# Fitting a nanobody to the helix and strand of a universal stress protein

An exposed β-strand beside an α-helix poses a mixed chemical problem. The strand offers backbone groups that need aligned hydrogen-bond partners, the seam between strand and helix offers nonpolar side chains, and acidic residues lie around the rim. A binder has to cover the nonpolar surface without leaving the polar groups stripped of water and unpaired. Here the site belonged to a universal stress protein family member from Bacillales, and the binder was a nanobody (VHH).

Target sequence: MFSKIILAADGSDHSVRAAKKALELARISESPAIELLHVVSGSTSKTDVLHHGDSDSATRKRLKELEPIVNMIEAENIPVSIEMITASSNVAESIIKHVNDVHPDVLVLGSRGLSSVQTMVLGSVSHKVMKYVKAPVMMVK

Starting nanobody sequence: QVQLQESGGGLVQPGGSLRLSCAASGTRISFSEMGWYRQAPGKERELVASISILGRTKYAESVEGRFTISRDNVKNTLYLQMNSLKPEDTAMYYCRDINRSSWGQGTQVTVSS

Here is the predicted structure of the unmutated complex.
Amino acid sequence: MFSKIILAADGSDHSVRAAKKALELARISESPAIELLHVVSGSTSKTDVLHHGDSDSATRKRLKELEPIVNMIEAENIPVSIEMITASSNVAESIIKHVNDVHPDVLVLGSRGLSSVQTMVLGSVSHKVMKYVKAPVMMVK
Amino acid sequence: QVQLQESGGGLVQPGGSLRLSCAASGTRISFSEMGWYRQAPGKERELVASISILGRTKYAESVEGRFTISRDNVKNTLYLQMNSLKPEDTAMYYCRDINRSSWGQGTQVTVSS
């Protein structure tokens, strides 16, 4: 039923609650897979790489932020991957394009899962994502 | 976009060893569960070994104790160390990004007495 699930995650308590619901959907699916979608600031991401000279250091930092959620999913033997979106100028459009290209069965997001650009859950980024993403969207409070 | 290129296959005697490599591009292998699969002539492609994002490994019963999956996140390369090889291990071996369902082109392993 929900075999391909995208979970928007930033490592917050809101993302943990969203992850729990994504796991409930996965448990009722025949061959589930979860993609953790994590948005990073383009300036921060590029600056980290250039200043450190080591993309593995930035990669380890991002993995550490998501580790609690990855552990929850792996503990249930559900395939998981991480997708990083570098949002340089238009966070909402980048998210919408990615999700619509992937064609997931559902996009799951928490109340703050898209607030990495300091917007409210129902701010401009979340509003555009819900409006233009073609897949079903589950918002977890 | 995701490209996986296997290497390291070849002809080896029973009891021998090989190390397969899979160079990845278009993705970070540390961000996905990665696996090695094999397909013998006339058989279905089967999972040989996998390694999760957090480093949890799984092995097919037929290879457990003989094969070791590992990765180098700096080189973005997946490995399969194959020891104590048997004629039954003869197959085309494929690297896979499991969650994205991306495959490499394969590398042949032949174990002949």

All structures and effects came from computational predictions of the interface, not from measurements. Residues are numbered sequentially along each chain, with no antibody numbering scheme.

In the starting model, the binder's CDR1 loop paired with the backbone of target Ile82 through Phe31. CDR2 lay against the target helix bearing Val70, Asn71 and Glu74, while CDR3 reached the target strand from Val80 to Glu83. Each candidate was made from the best design so far and compared with it.

## The rim of the site

The first candidate carried Ser30Glu in CDR1, a replacement predicted to be beneficial. Serine had only grazed target Leu63, whereas glutamate packed against it, and binder Phe31 gave up its own contact with that leucine. No salt bridge appeared, so the gain may have come from the reach of the longer side chain more than from its charge. Glu30 was carried forward.

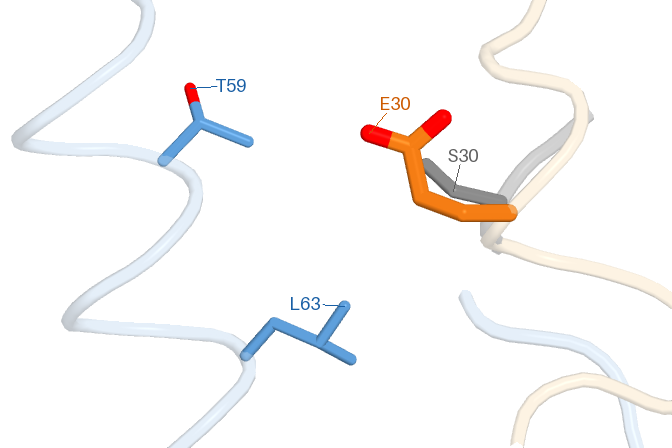
Binder Ser30Glu near target Thr59 and Leu63, with the old side chain in gray, the new one in orange and target residues in blue. Throughout, dashed lines are the polar contacts of just the one model drawn; a bond that most other predictions lack is treated as absent in the text.

In CDR3, Arg100Lys was predicted to be neutral. Arginine had made a salt bridge with target Glu83 and a hydrogen bond to the backbone of target Ile82. Lysine kept only the salt bridge, which suggested that the hydrogen bond added little. Arg100 stayed.

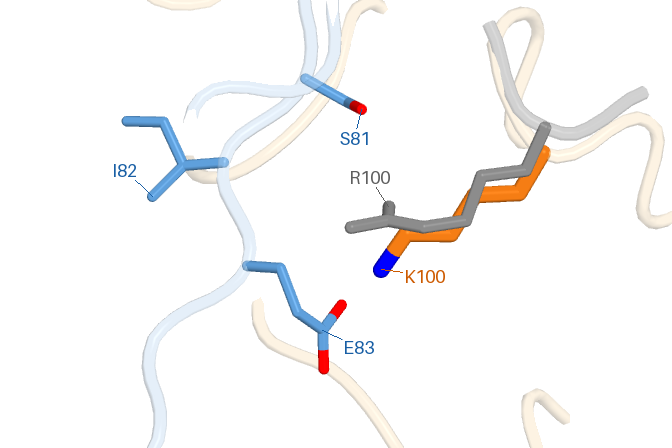
Binder Arg100Lys beside target Ser81, Ile82 and Glu83.

The CDR1 replacement Arg28Ile was expected to hurt. It exchanged a salt bridge with target Asp56 for packing against target Val49. The new nonpolar contact apparently did not repay the loss of the charge pair, and Arg28 was retained.

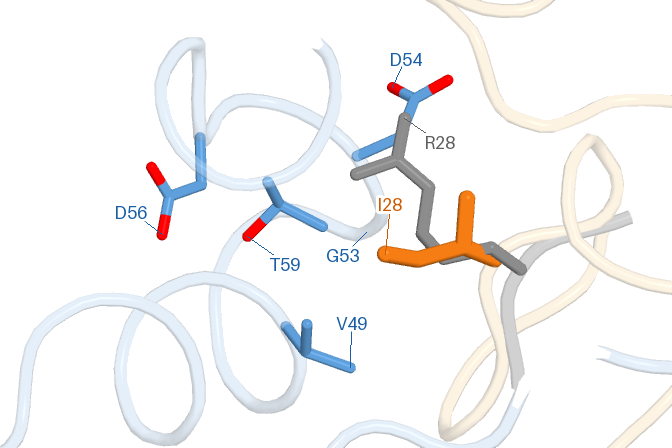
Binder Arg28Ile with target Val49, Asp54, Asp56 and Thr59.

## The seam and the helix face

Phe31Leu in CDR1 and Ile53Val in CDR2 were made together and were predicted to strengthen binding. Leu31 kept the packing against target Thr59 and Ile82 and the backbone hydrogen bond with Ile82, but lacked the ring's contact with target Met84. Val53 still touched target Val70 and Val80 and bonded through its backbone to Glu74, while trading target Ile82 for Leu63.

Nearby, binder Ser32 gained contact with target Ser81, and binder Glu33 settled against target Pro79 and paired with the backbone of Val80. Binder Glu30 lost its packing on target Leu63. The smaller side chains may have let CDR1 lie closer along the strand, although neither replacement could be credited separately. Both were carried forward.

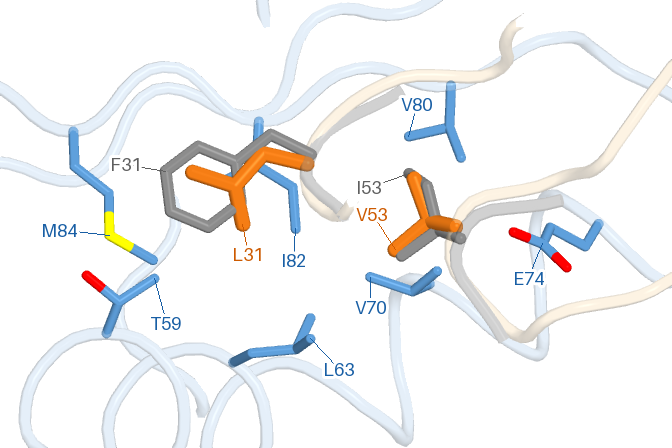
Binder Phe31Leu and Ile53Val among target Thr59, Leu63, Val70, Val80, Ile82 and Met84.

With Leu31Asn and the CDR2 replacement Leu54Trp, predicted affinity decreased sharply. The nanobody adopted a different pose. Residue 31 left target Thr59 and Ile82 for Pro79 and the backbone of Val80. Leu54 had rested on target Glu67, Val70, Asn71 and Glu74, but tryptophan lay on another patch that included target Lys4, Ile6, Ala33 and Glu35. Either the polar group at the seam or the bulk at the helix could have upset the original fit, and both were discarded.

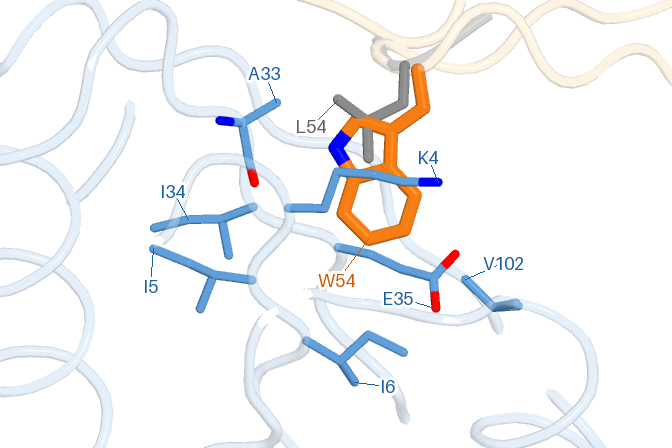
Binder Leu54Trp near target Lys4, Ile6, Ala33 and Glu35, with the earlier binder superimposed on the candidate's pose.

Leu31Ala was predicted to weaken binding. The backbone hydrogen bond with target Ile82 survived, but the packing against target Thr59 and Ile82 disappeared. A methyl group was probably too short to cover this part of the seam, and leucine remained.

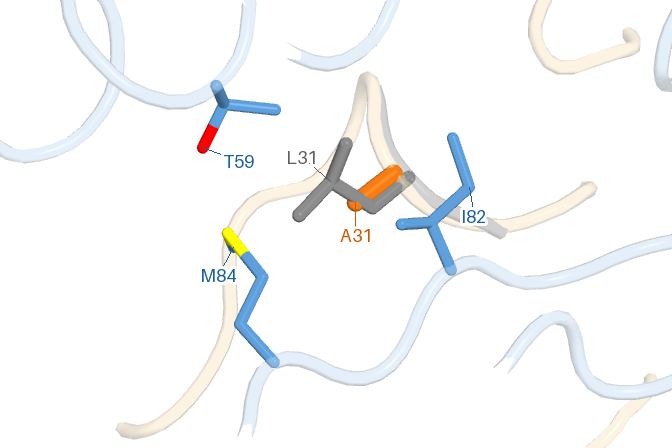
Binder Leu31Ala facing target Thr59, Ile82 and Met84.

At the helix, Leu54Arg was predicted to be deleterious. Arginine preserved much of leucine's packing and added a salt bridge with target Glu67 and a hydrogen bond to target Asn71. However, binder Arg56 lost its own bond to Asn71 and its salt bridge with target Glu74, bonding to the Glu74 backbone instead. Binder Asn99 also lost its hydrogen bond to target Ser81. The new polar contacts seemed to cost more in existing interactions than they supplied, and Leu54 was kept.

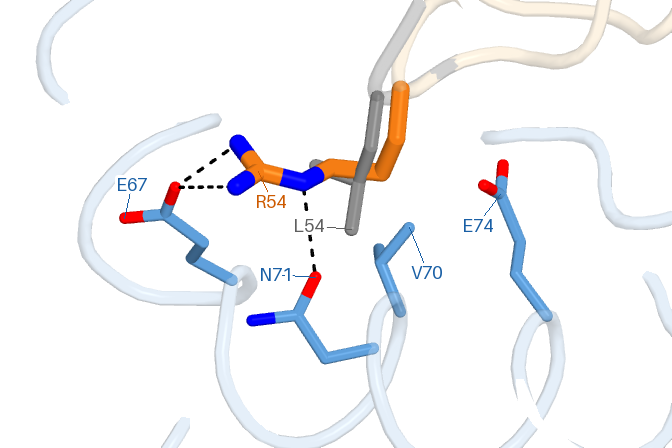
Binder Leu54Arg against target Glu67, Val70, Asn71 and Glu74.

Leu31Arg left predicted affinity about the same. Like alanine, arginine kept the backbone bond with target Ile82 without reproducing leucine's packing, and the hydrogen bond from binder Asn99 to target Ser81 was lost as well. The contacts did not explain why arginine fared better than alanine, though its long chain may have offered some loose cover. The best design so far kept Leu31.

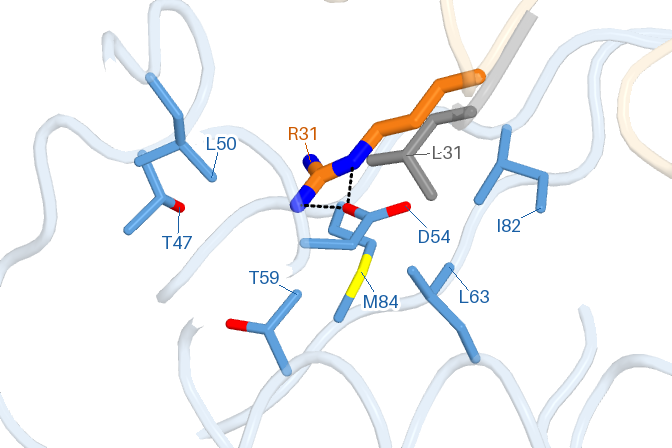
Binder Leu31Arg with target Asp54, Thr59, Leu63, Ile82 and Met84.

Leu54Tyr was predicted to weaken binding greatly. Whereas leucine had fitted against the target helix, this candidate could not be placed reliably, so no new contacts could be assigned. Together with the tryptophan candidate, it suggested that a large aromatic ring suited this position poorly. It was set aside.

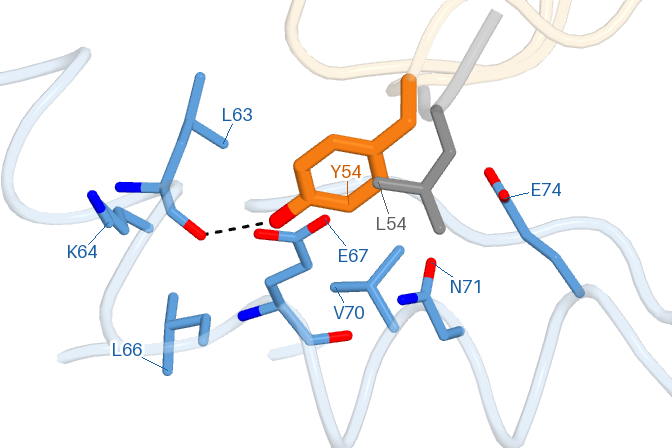
Binder Leu54Tyr and target helix residues including Glu67, Val70, Asn71 and Glu74.

Pairing Leu54Tyr with Arg56Met was expected to hurt severely. Methionine lacked the charged group with which Arg56 had engaged target Asn71 and Glu74, and again no dependable arrangement emerged. Because tyrosine alone had been so damaging, the result showed only that methionine did not rescue it. Neither replacement was kept.

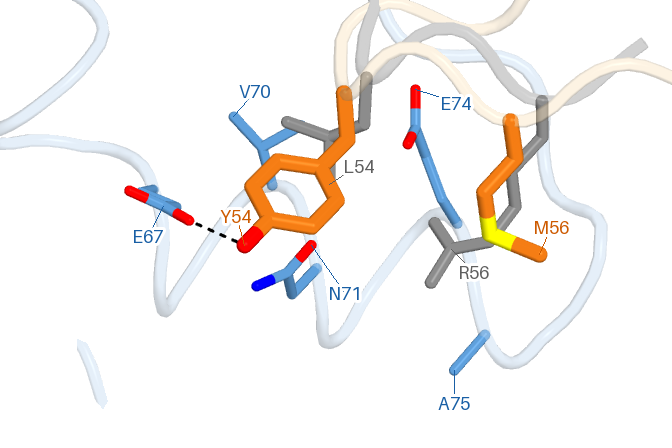
Binder Leu54Tyr and Arg56Met with target Glu67, Val70, Asn71, Glu74 and Ala75.

The candidate combining Glu30Thr and Arg56Tyr was predicted to be strongly deleterious. Glu30 had by now only brushed target Thr59 and Leu63, and threonine made no consistent contact. Tyr56 merely skimmed target Asn71 and Glu74, where arginine had supplied a hydrogen bond and a salt bridge. The pose shifted, and binder Ser32 lost contact with target Ser81. Loss of the arginine's bonds was a plausible cause, but the two replacements were not tested apart. Both were dropped.

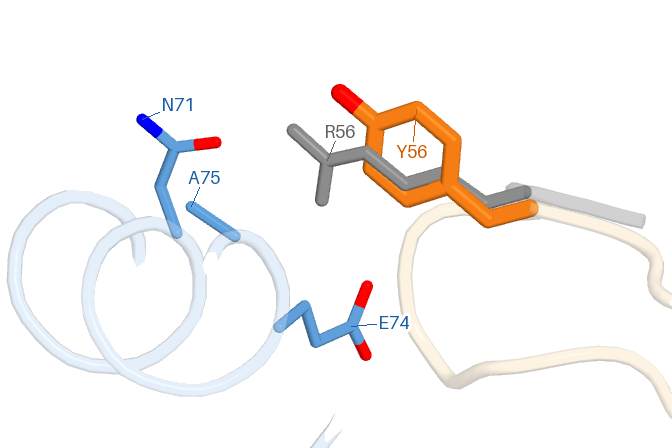
Binder Arg56Tyr beside target Asn71, Glu74 and Ala75.

## CDR3 along the strand

Ile98Glu decreased predicted affinity. Isoleucine had rested on target Pro79, while glutamate found no lasting partner. Binder Asn99 also lost a hydrogen bond to the Pro79 backbone, and binder Ser32 parted from target Ser81. A carboxylate was presumably a poor substitute for a hydrocarbon beside the proline ring, and Ile98 stayed.

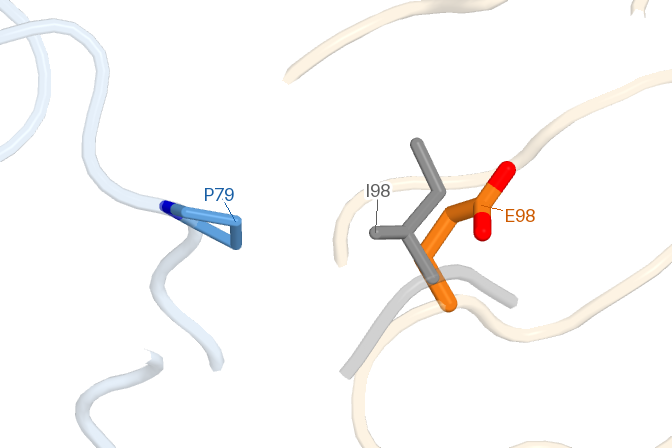
Binder Ile98Glu next to target Pro79.

Arg100Thr was predicted to weaken binding. The short, uncharged threonine gave up the salt bridge with target Glu83 and made no stable contact in its place. Binder Ser32 again lost its packing on target Ser81, and binder Asn99 its bond to the backbone of target Pro79. The replacement was rejected.

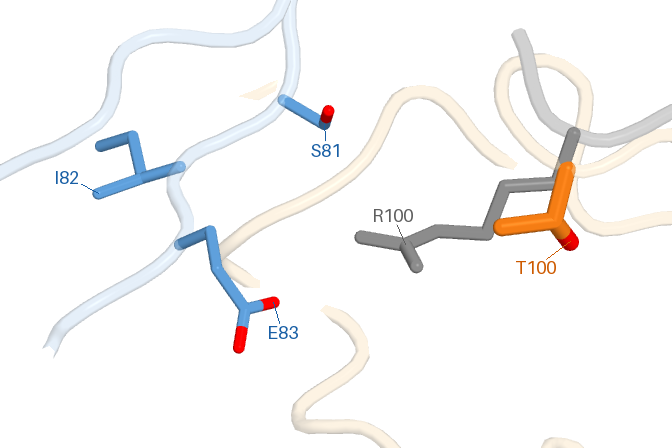
Binder Arg100Thr with target Ser81, Ile82 and Glu83.

Arg100Lys, now tested in the design containing Leu31 and Val53, was predicted to be neutral. This time lysine held no persistent salt bridge with target Glu83, and the contact between binder Ser32 and target Ser81 also vanished. Those losses alone therefore could not account for the threonine result. A long, positive side chain near Glu83 may have been sufficient, or it may have mattered that binder Asn99 kept its bond to the target backbone. Arg100 was retained.

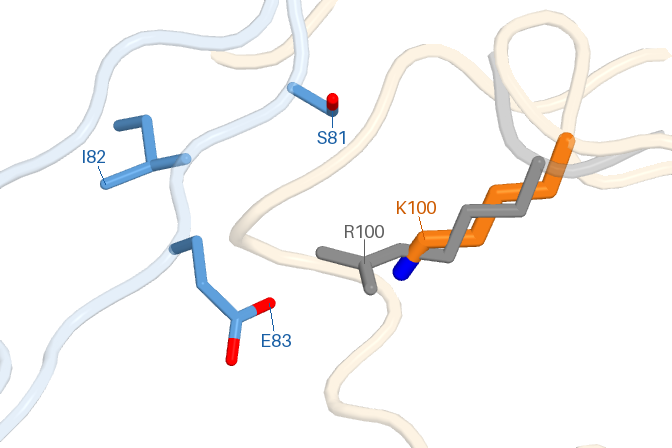
Binder Arg100Lys alongside target Ser81, Ile82 and Glu83.

## CDR1 and CDR2 between strand and helix

Together, Leu31Val and Arg56Gln were predicted to be highly deleterious. Valine shortened the side chain that had covered target Thr59 and Ile82, and glutamine removed the charge that had paired with target Glu74. The modelled placement was too uncertain to reveal new contacts, and the effect could not be assigned to either replacement. Neither was adopted.

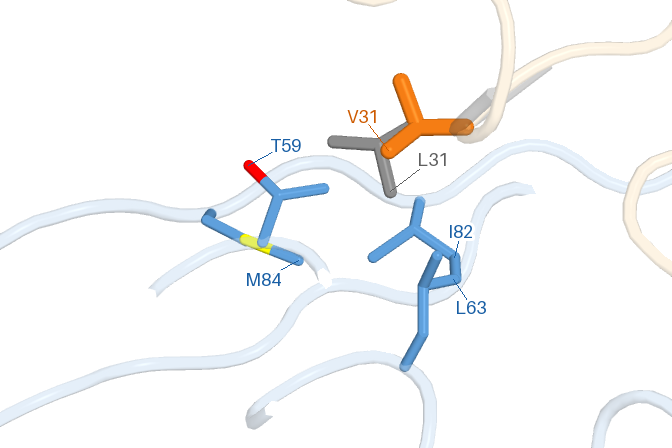
Binder Leu31Val with target Thr59, Leu63, Ile82 and Met84.

Val53Ser caused a large decrease in predicted affinity. Serine maintained the backbone hydrogen bond to target Glu74 but lost the packing against target Leu63, Val70 and Val80. Binder Ser32 and Glu33 also lost their contacts along target Pro79 to Ser81. A small hydroxyl-bearing side chain probably left this nonpolar hollow poorly filled, with consequences extending into CDR1. Valine remained.

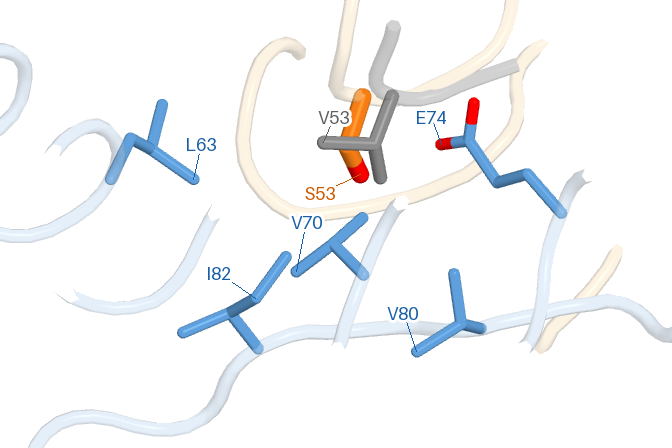
Binder Val53Ser among target Leu63, Val70, Glu74, Val80 and Ile82.

At the same position, Val53Phe was expected to hurt greatly. No trustworthy pose was obtained, so a clash could only be inferred, but the space that had accommodated valine or isoleucine was probably too small for a phenyl ring. Nonpolar character alone did not seem to suffice, and Val53 was kept.

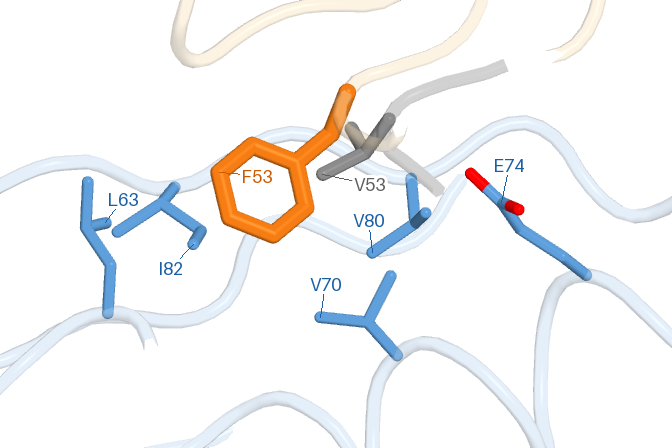
Binder Val53Phe with target Leu63, Val70, Glu74, Val80 and Ile82.

In CDR1, Glu33His was predicted to strengthen binding. Histidine still lay against target Pro79, although the backbone pairing with target Val80 was lost. Binder Arg56 gained packing against target Glu74, while binder Ser32, Val53 and Ile98 lost theirs against target Ser81, Val80 and Pro79, respectively. These contacts did not readily explain the gain. One possibility was that removing a negative charge eased the approach to an acidic surface. His33 was carried forward.

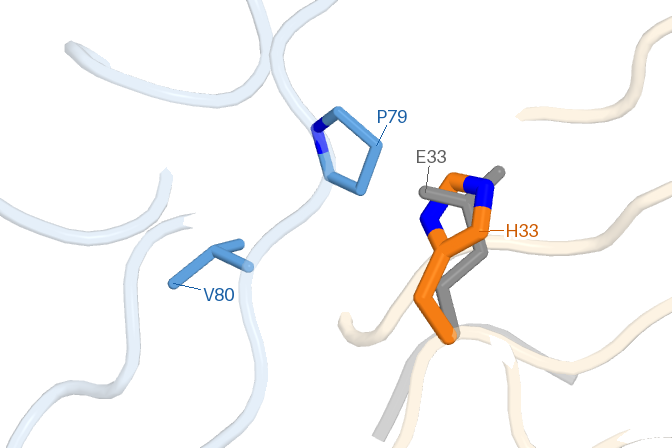
Binder Glu33His beside target Pro79 and Val80.

## The interface as a whole

The best design overall combined Ser30Glu, Phe31Leu, Glu33His and Ile53Val. It was predicted to bind far better than the starting nanobody, and its interface was modelled with confidence.

Final nanobody sequence: QVQLQESGGGLVQPGGSLRLSCAASGTRIELSHMGWYRQAPGKERELVASISVLGRTKYAESVEGRFTISRDNVKNTLYLQMNSLKPEDTAMYYCRDINRSSWGQGTQVTVSS

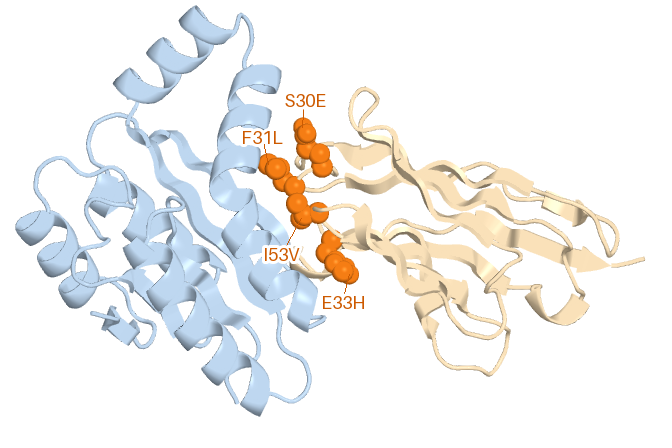
The whole final complex, with the target in pale blue, the binder in pale orange and the side chains that differ from the start as orange spheres.

At the centre of the site, the predictions favored aliphatic side chains of moderate size. In the final model, binder Leu31 covered target Thr59, Ile82 and Met84 while pairing with the strand backbone, binder Val53 touched target Val70, and binder Leu54 lay along the helix. Position 31 tolerated arginine but not alanine. Serine and phenylalanine were both strongly disfavored at 53, and leucine outperformed arginine and tyrosine at 54.

Around this centre, the predictions favored polar partners for the target's acids: binder Arg28 for Asp56, Arg56 for Glu74, and arginine or lysine at 100 near Glu83. The evidence for Arg56 was indirect, since it was never replaced alone. Binder Ser52 and Asn99 supplied hydrogen bonds to the helix and strand, respectively, but were not varied. Glutamate was preferred to serine at binder position 30, histidine to glutamate at 33, and isoleucine to glutamate at 98.

The predictions thus favored a binder that followed the strand, filled the seam without crowding it and faced the acidic rim with positive charges. They argued against aromatic bulk at binder positions 53 and 54, acidic side chains beside target Pro79, and new polar contacts made at the expense of those around target Glu74.